User: What is the target, and where does the nanobody sit on it?

Target: MSSSRRKPSEIVLEILDCIVDKGEATRWDLTKILGTTWQFHHWIEDFLLKERFITERKEKNHYFYSITDLGVQFYELLKNGKLLKAFIKISGKRLRR

Starting nanobody: EVQLVESGGGLVQPGGSLTLSCAASGSIRYFNLLAWYRQAPGKKRELVAGIRLSGRTDYMDSVKGRFTISRDNAKNSVYLQMNSLRAEDTAVYYCTAKKISPGSGRIEDYWGQGTLVTVSS

Advisor: The target is an ArnR1-like winged helix-turn-helix domain-containing protein. Its site includes helix residues V20, D21, D69, V72, E76 and K79, with neighbouring loops and strands. All structures and outcomes here are computed, with no experimental measurements behind them. Numbering is sequential along each chain.

In the binder's CDR1, R29 forms a salt bridge with target E76, and Y30 rests against D69 and V72. CDR2 reaches target V20, D21, V72 and K79. In CDR3, K99 pairs with target D69, I100 lies against G23 and E24, and P102 meets I67 and T68.

User: What does the binder mutation R52I do?

Advisor: It ranks far lower than the start. R52 in CDR2 only grazes target D21, yet with isoleucine the nanobody cannot be placed reliably. A positive charge near that aspartate may matter more than the light contact suggests.

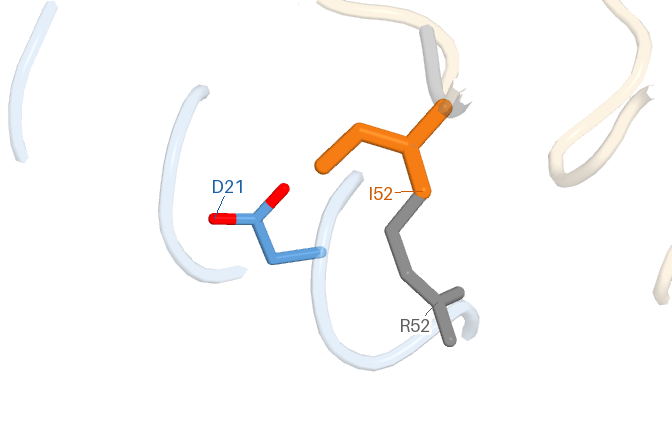
R52I overlaid on the earlier pose near target D21, with the old side chain gray, the new one orange and target residues blue. Throughout, dashed lines are the polar contacts of just the one model drawn; the text counts only contacts that most of the models share.

User: And R56W?

Advisor: Predicted binding is greatly reduced. R56, another CDR2 arginine, also brushes target D21, and the variant has no dependable pose. Lost charge, added bulk or both could be responsible.

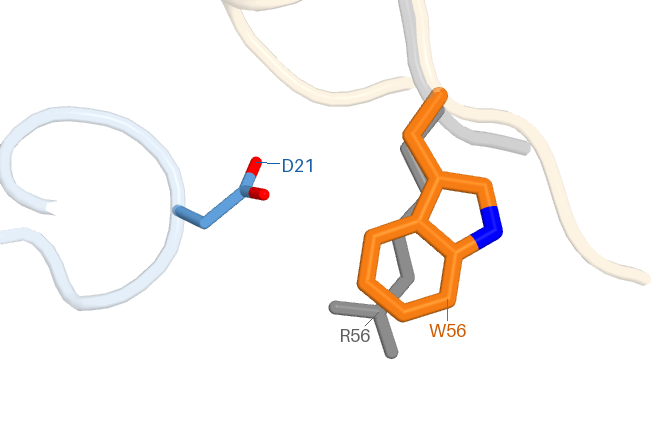
R56W overlaid on the earlier pose, beside target D21.

User: How does L53Y fare?

Advisor: It ranks much lower. L53 in CDR2 sits against target V20 and V72. The tyrosine variant's placement is uncertain, but a long ring with a polar tip may fit this hydrophobic patch poorly.

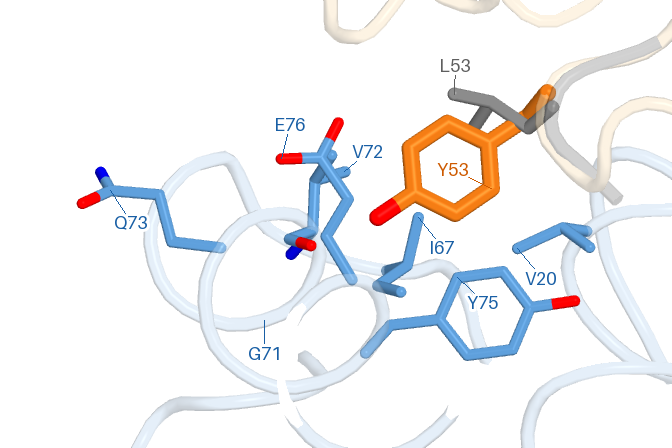
L53Y on the earlier pose, with target V20, V72 and Y75.

User: What about P102H in CDR3?

Advisor: Predicted binding is essentially unchanged, so the start remains the current lead. Histidine keeps proline's contact with target T68 and trades I67 for T55. Binder G103 gains a backbone hydrogen bond to target T55, and binder R52 settles against target D21. These gains may merely offset what proline provides.

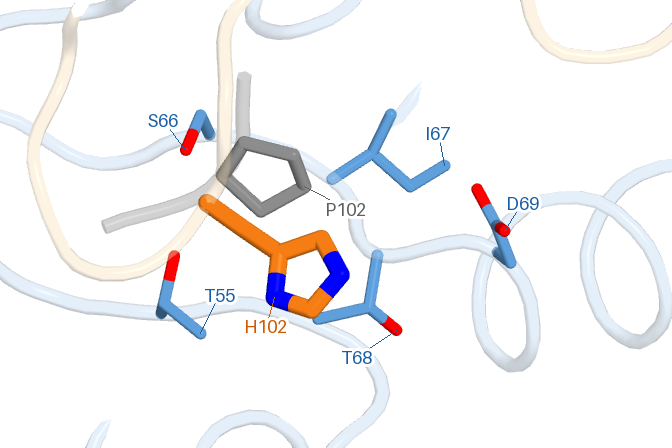
P102H with target T55, I67 and T68.

User: What happens with S54W?

Advisor: The design ranks far lower. S54 in CDR2 makes a hydrogen bond to target D21 and a backbone hydrogen bond to K79. No reliable pose emerges with tryptophan, which lacks the hydroxyl and probably needs too much room.

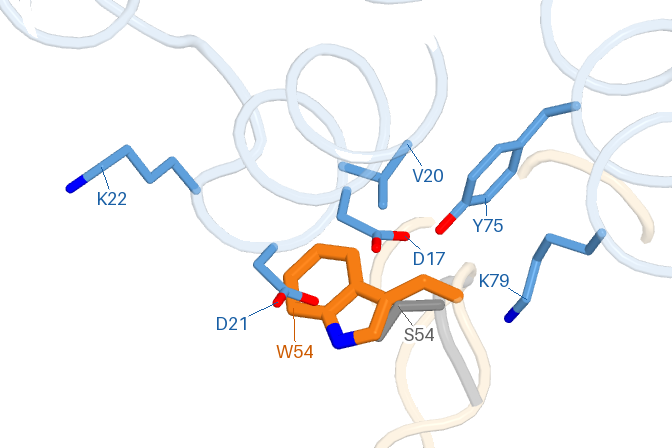
S54W on the earlier pose, near target D21, Y75 and K79.

User: And S104E?

Advisor: Predicted binding is sharply reduced. S104 in CDR3 only skims target R57. Glutamate could in principle pair with that arginine, but the complex is too uncertain to read, and the contacts do not explain the loss.

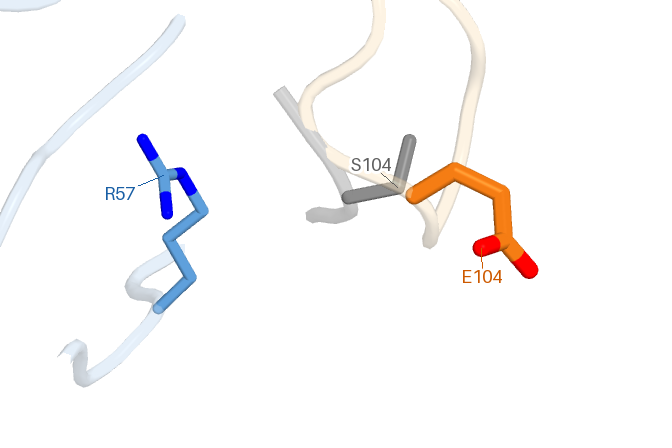
S104E on the earlier pose, beside target R57.

User: What does L53I do?

Advisor: It ranks far below the current lead, which is still the start. Leucine's packing against target V20 and V72 gives way to an uncertain placement. Isoleucine is similarly hydrophobic but branches nearer the backbone; the contacts leave so large a drop unexplained.

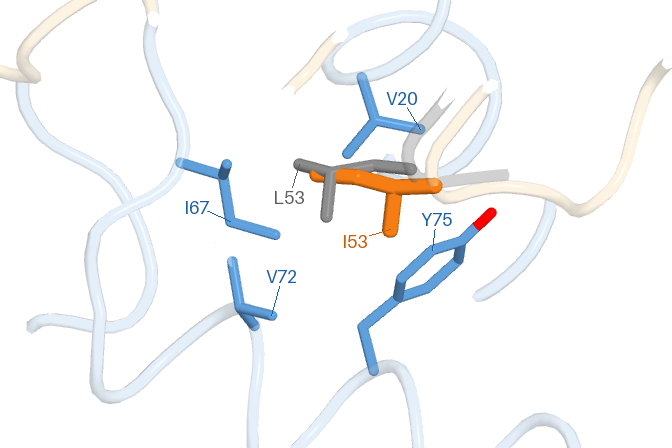
L53I with target V20, I67, V72 and Y75.

User: How about R52K?

Advisor: Predicted binding is improved, and this becomes the current lead. Where arginine hardly reaches target D21, lysine lies against it and hydrogen-bonds to its backbone. Taken with R52I, this suggests that the position suits a positive charge, best delivered by lysine's compact tip.

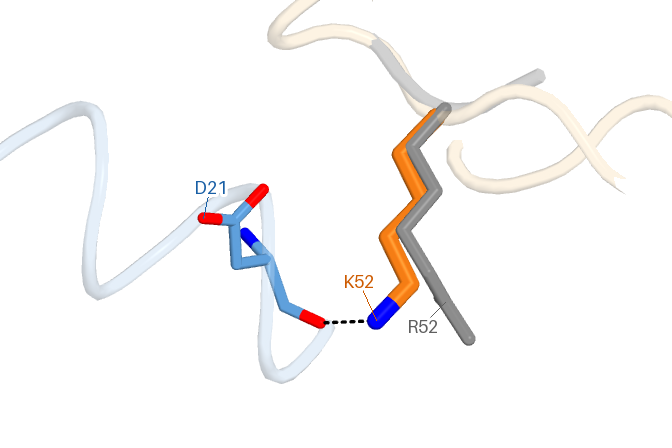
R52K beside target D21.

User: What does S54Y do on that background?

Advisor: It ranks much lower, with no trustworthy pose. Tyrosine has a hydroxyl, but probably holds it too far out to reproduce serine's hydrogen bond to target D21.

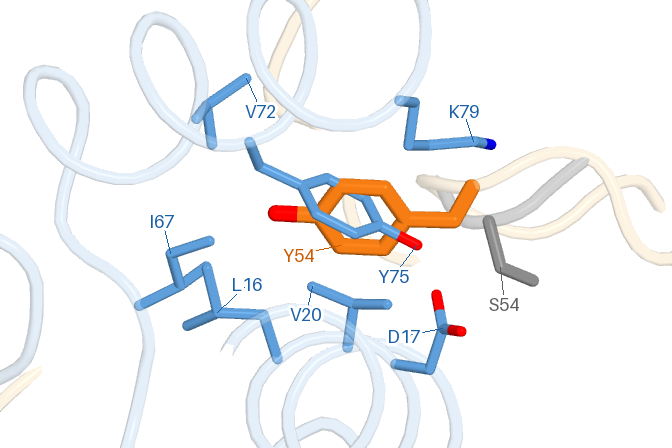
S54Y on the earlier pose, near target D17, V20, Y75 and K79.

User: And L53I with K52 in place?

Advisor: This step ranks higher, making R52K+L53I the current lead. Isoleucine keeps the contacts with target V20 and V72 and adds Y75, extending the hydrophobic packing. Binder P102 meanwhile shifts from target I67 to T55. The same mutation ranks far lower beside R52, so its effect depends on its neighbour. Perhaps K52 holds CDR2 where the branched side chain can fit.

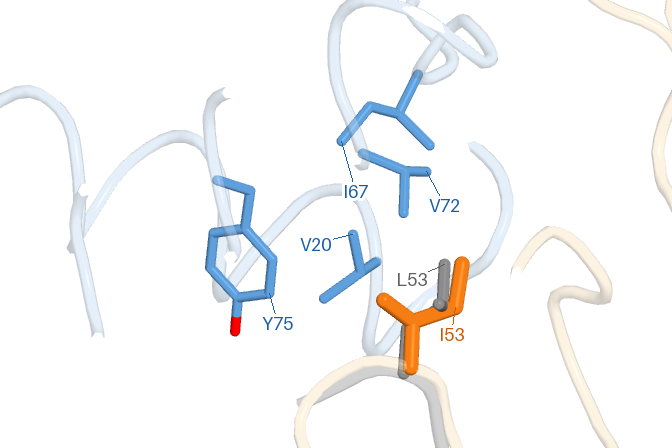
L53I with target V20, I67, V72 and Y75.

User: What about K98R?

Advisor: Predicted binding is greatly reduced. Neither residue at this CDR3 position touches the target consistently, though binder P102 loses its contact with target T55. An indirect effect on loop shape is possible, but the contacts explain little.

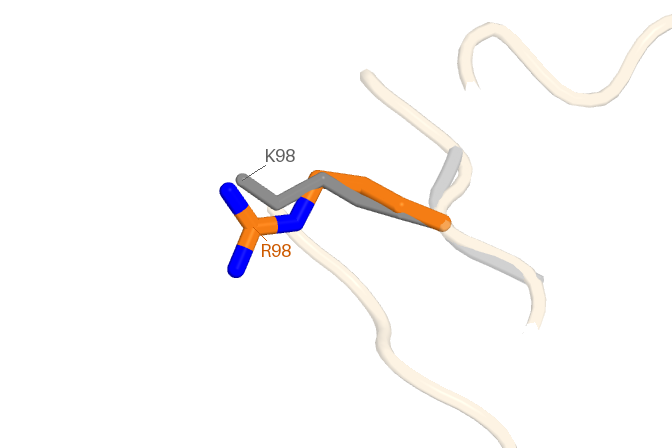
K98R, with the old binder overlaid on the new pose.

User: How does S54M compare?

Advisor: It ranks far below the current lead and cannot be placed with confidence. Methionine is flexible but cannot donate serine's hydrogen bond to target D21, which suggests that the difficulty here goes beyond rigid rings.

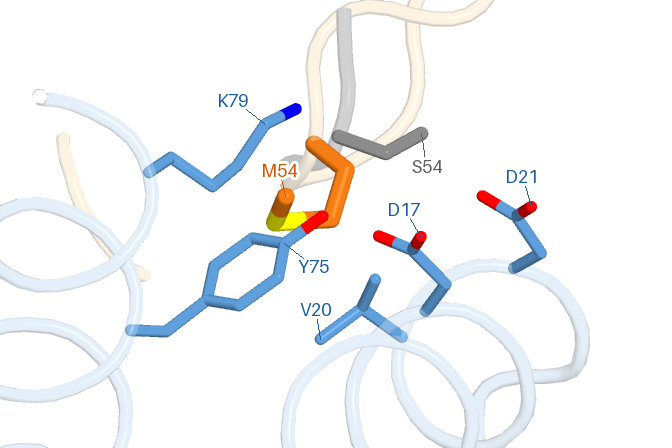
S54M on the earlier pose, near target D21, Y75 and K79.

User: What does Y30L do in CDR1?

Advisor: Predicted binding is much reduced. In the current lead, Y30 lies against target D69, V72 and Q73 and hydrogen-bonds to Q73. Leucine, shorter and without a hydroxyl, touches T68 and D69 instead. Binder R29 moves its packing from target E76 to V72, and binder K99 loses its salt bridge to target D69. Tyrosine therefore seems to help align the surrounding contacts.

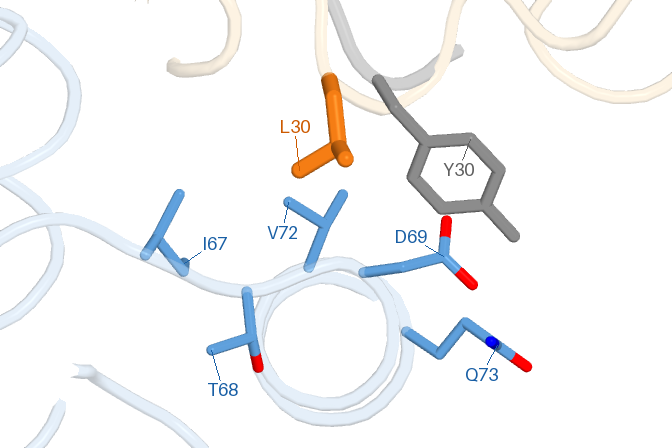
Y30L with target T68, D69, V72 and Q73.

User: And S104D?

Advisor: It ranks far lower. Serine's light touch on target R57 gives way to an unresolved complex, as with glutamate. Both acids fare poorly despite the nearby arginine, for reasons the contacts do not reveal.

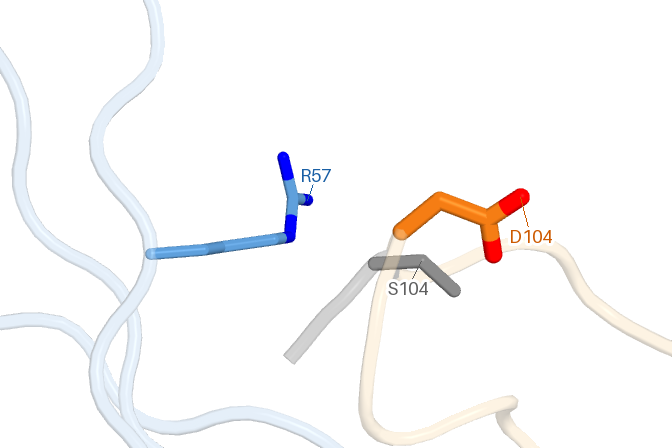
S104D on the earlier pose, beside target R57.

User: What happens with R56H?

Advisor: Predicted binding is strongly reduced, and the pose is unreliable. Mostly neutral histidine, like tryptophan, removes the charge near target D21. Arginine may contribute a longer-range attraction despite its faint contact.

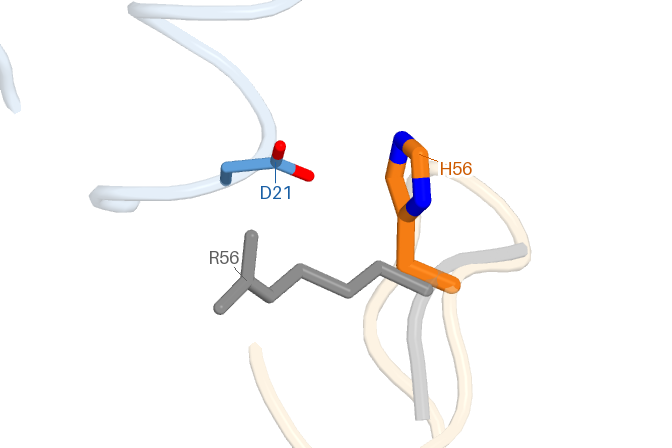
R56H beside target D21.

User: How about Y30R?

Advisor: This step ranks much lower, without a dependable pose. Although target D69 offers an opposite charge, arginine presumably cannot replace the ring's fit against D69, V72 and Q73.

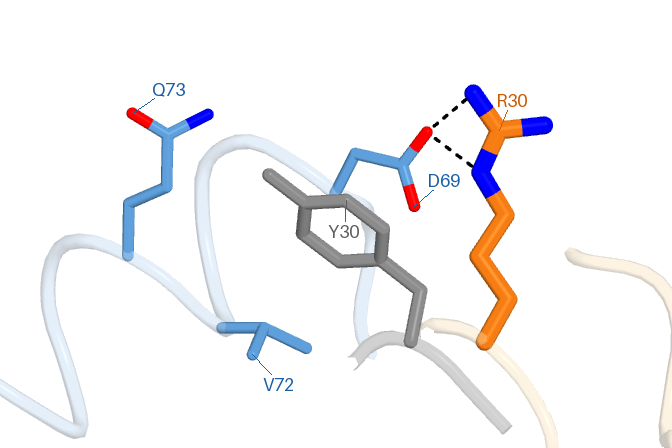
Y30R with target D69, V72 and Q73.

User: What does S54Y do with both K52 and I53 present?

Advisor: It again ranks far lower. Serine's bonds to target D21 and K79 give way to an uncertain placement, so the changed neighbour apparently makes no room for tyrosine.

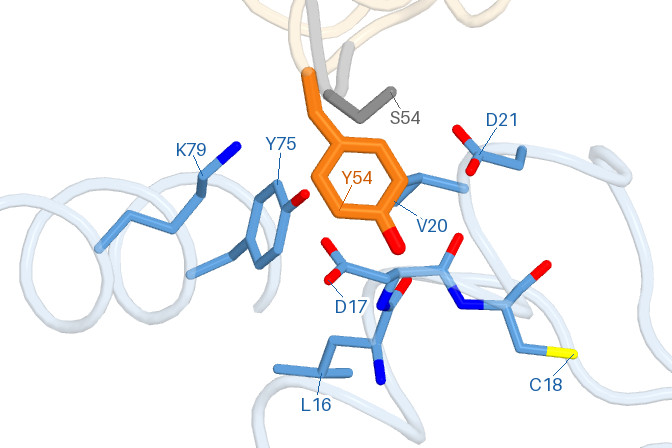
S54Y on the earlier pose, near target V20, D21, Y75 and K79.

User: And S101V?

Advisor: Predicted binding is improved, and the mutation joins the current lead. S101 in CDR3 brushes target S66, while valine has no lasting target contact. Its neighbours shift, however: binder P102 moves from target T55 back to I67, and the backbone hydrogen bond from binder G103 switches from target T55 to S66. Valine favors an extended backbone, so it may act by shaping the loop against the target's strand.

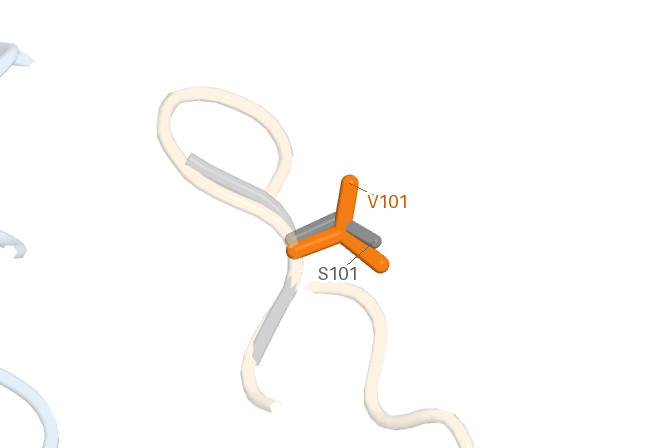
S101V in close-up.

User: Which design ranks highest overall?

Advisor: R52K+L53I+S101V, which ranks far higher than the start. Its interface is predicted with moderate confidence.

Its sequence: EVQLVESGGGLVQPGGSLTLSCAASGSIRYFNLLAWYRQAPGKKRELVAGIKISGRTDYMDSVKGRFTISRDNAKNSVYLQMNSLRAEDTAVYYCTAKKIVPGSGRIEDYWGQGTLVTVSS

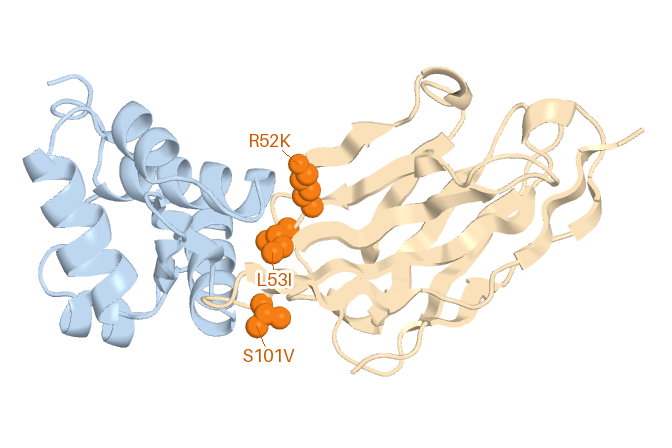
The final complex, with the target pale blue, the binder pale orange and side chains that differ from the start as orange spheres.

User: What does this target want from a binder?

Advisor: Around target D21, the predictions favor lysine at binder position 52, a small hydrogen-bonding serine at 54 and arginine at 56. The hydrophobic patch of target V20, V72 and Y75 suits an aliphatic residue at 53, with isoleucine preferred only alongside K52. In CDR1, they favor tyrosine at 30 for its packing and its hydrogen bond to target Q73. In CDR3, they favor valine at 101, with P102 against target I67 and T68 and G103 bonded to target S66. Histidine at 102 is tolerated in the starting design.

The salt bridges from binder R29 and K99 to target E76 and D69 also carry the modelled interface, as does binder I100 against target G23 and E24, though no step varies them.

The predictions disfavor larger residues at 54, isoleucine at 52, tyrosine at 53, tryptophan or histidine at 56, leucine or arginine at 30, arginine at 98 and acids at 104.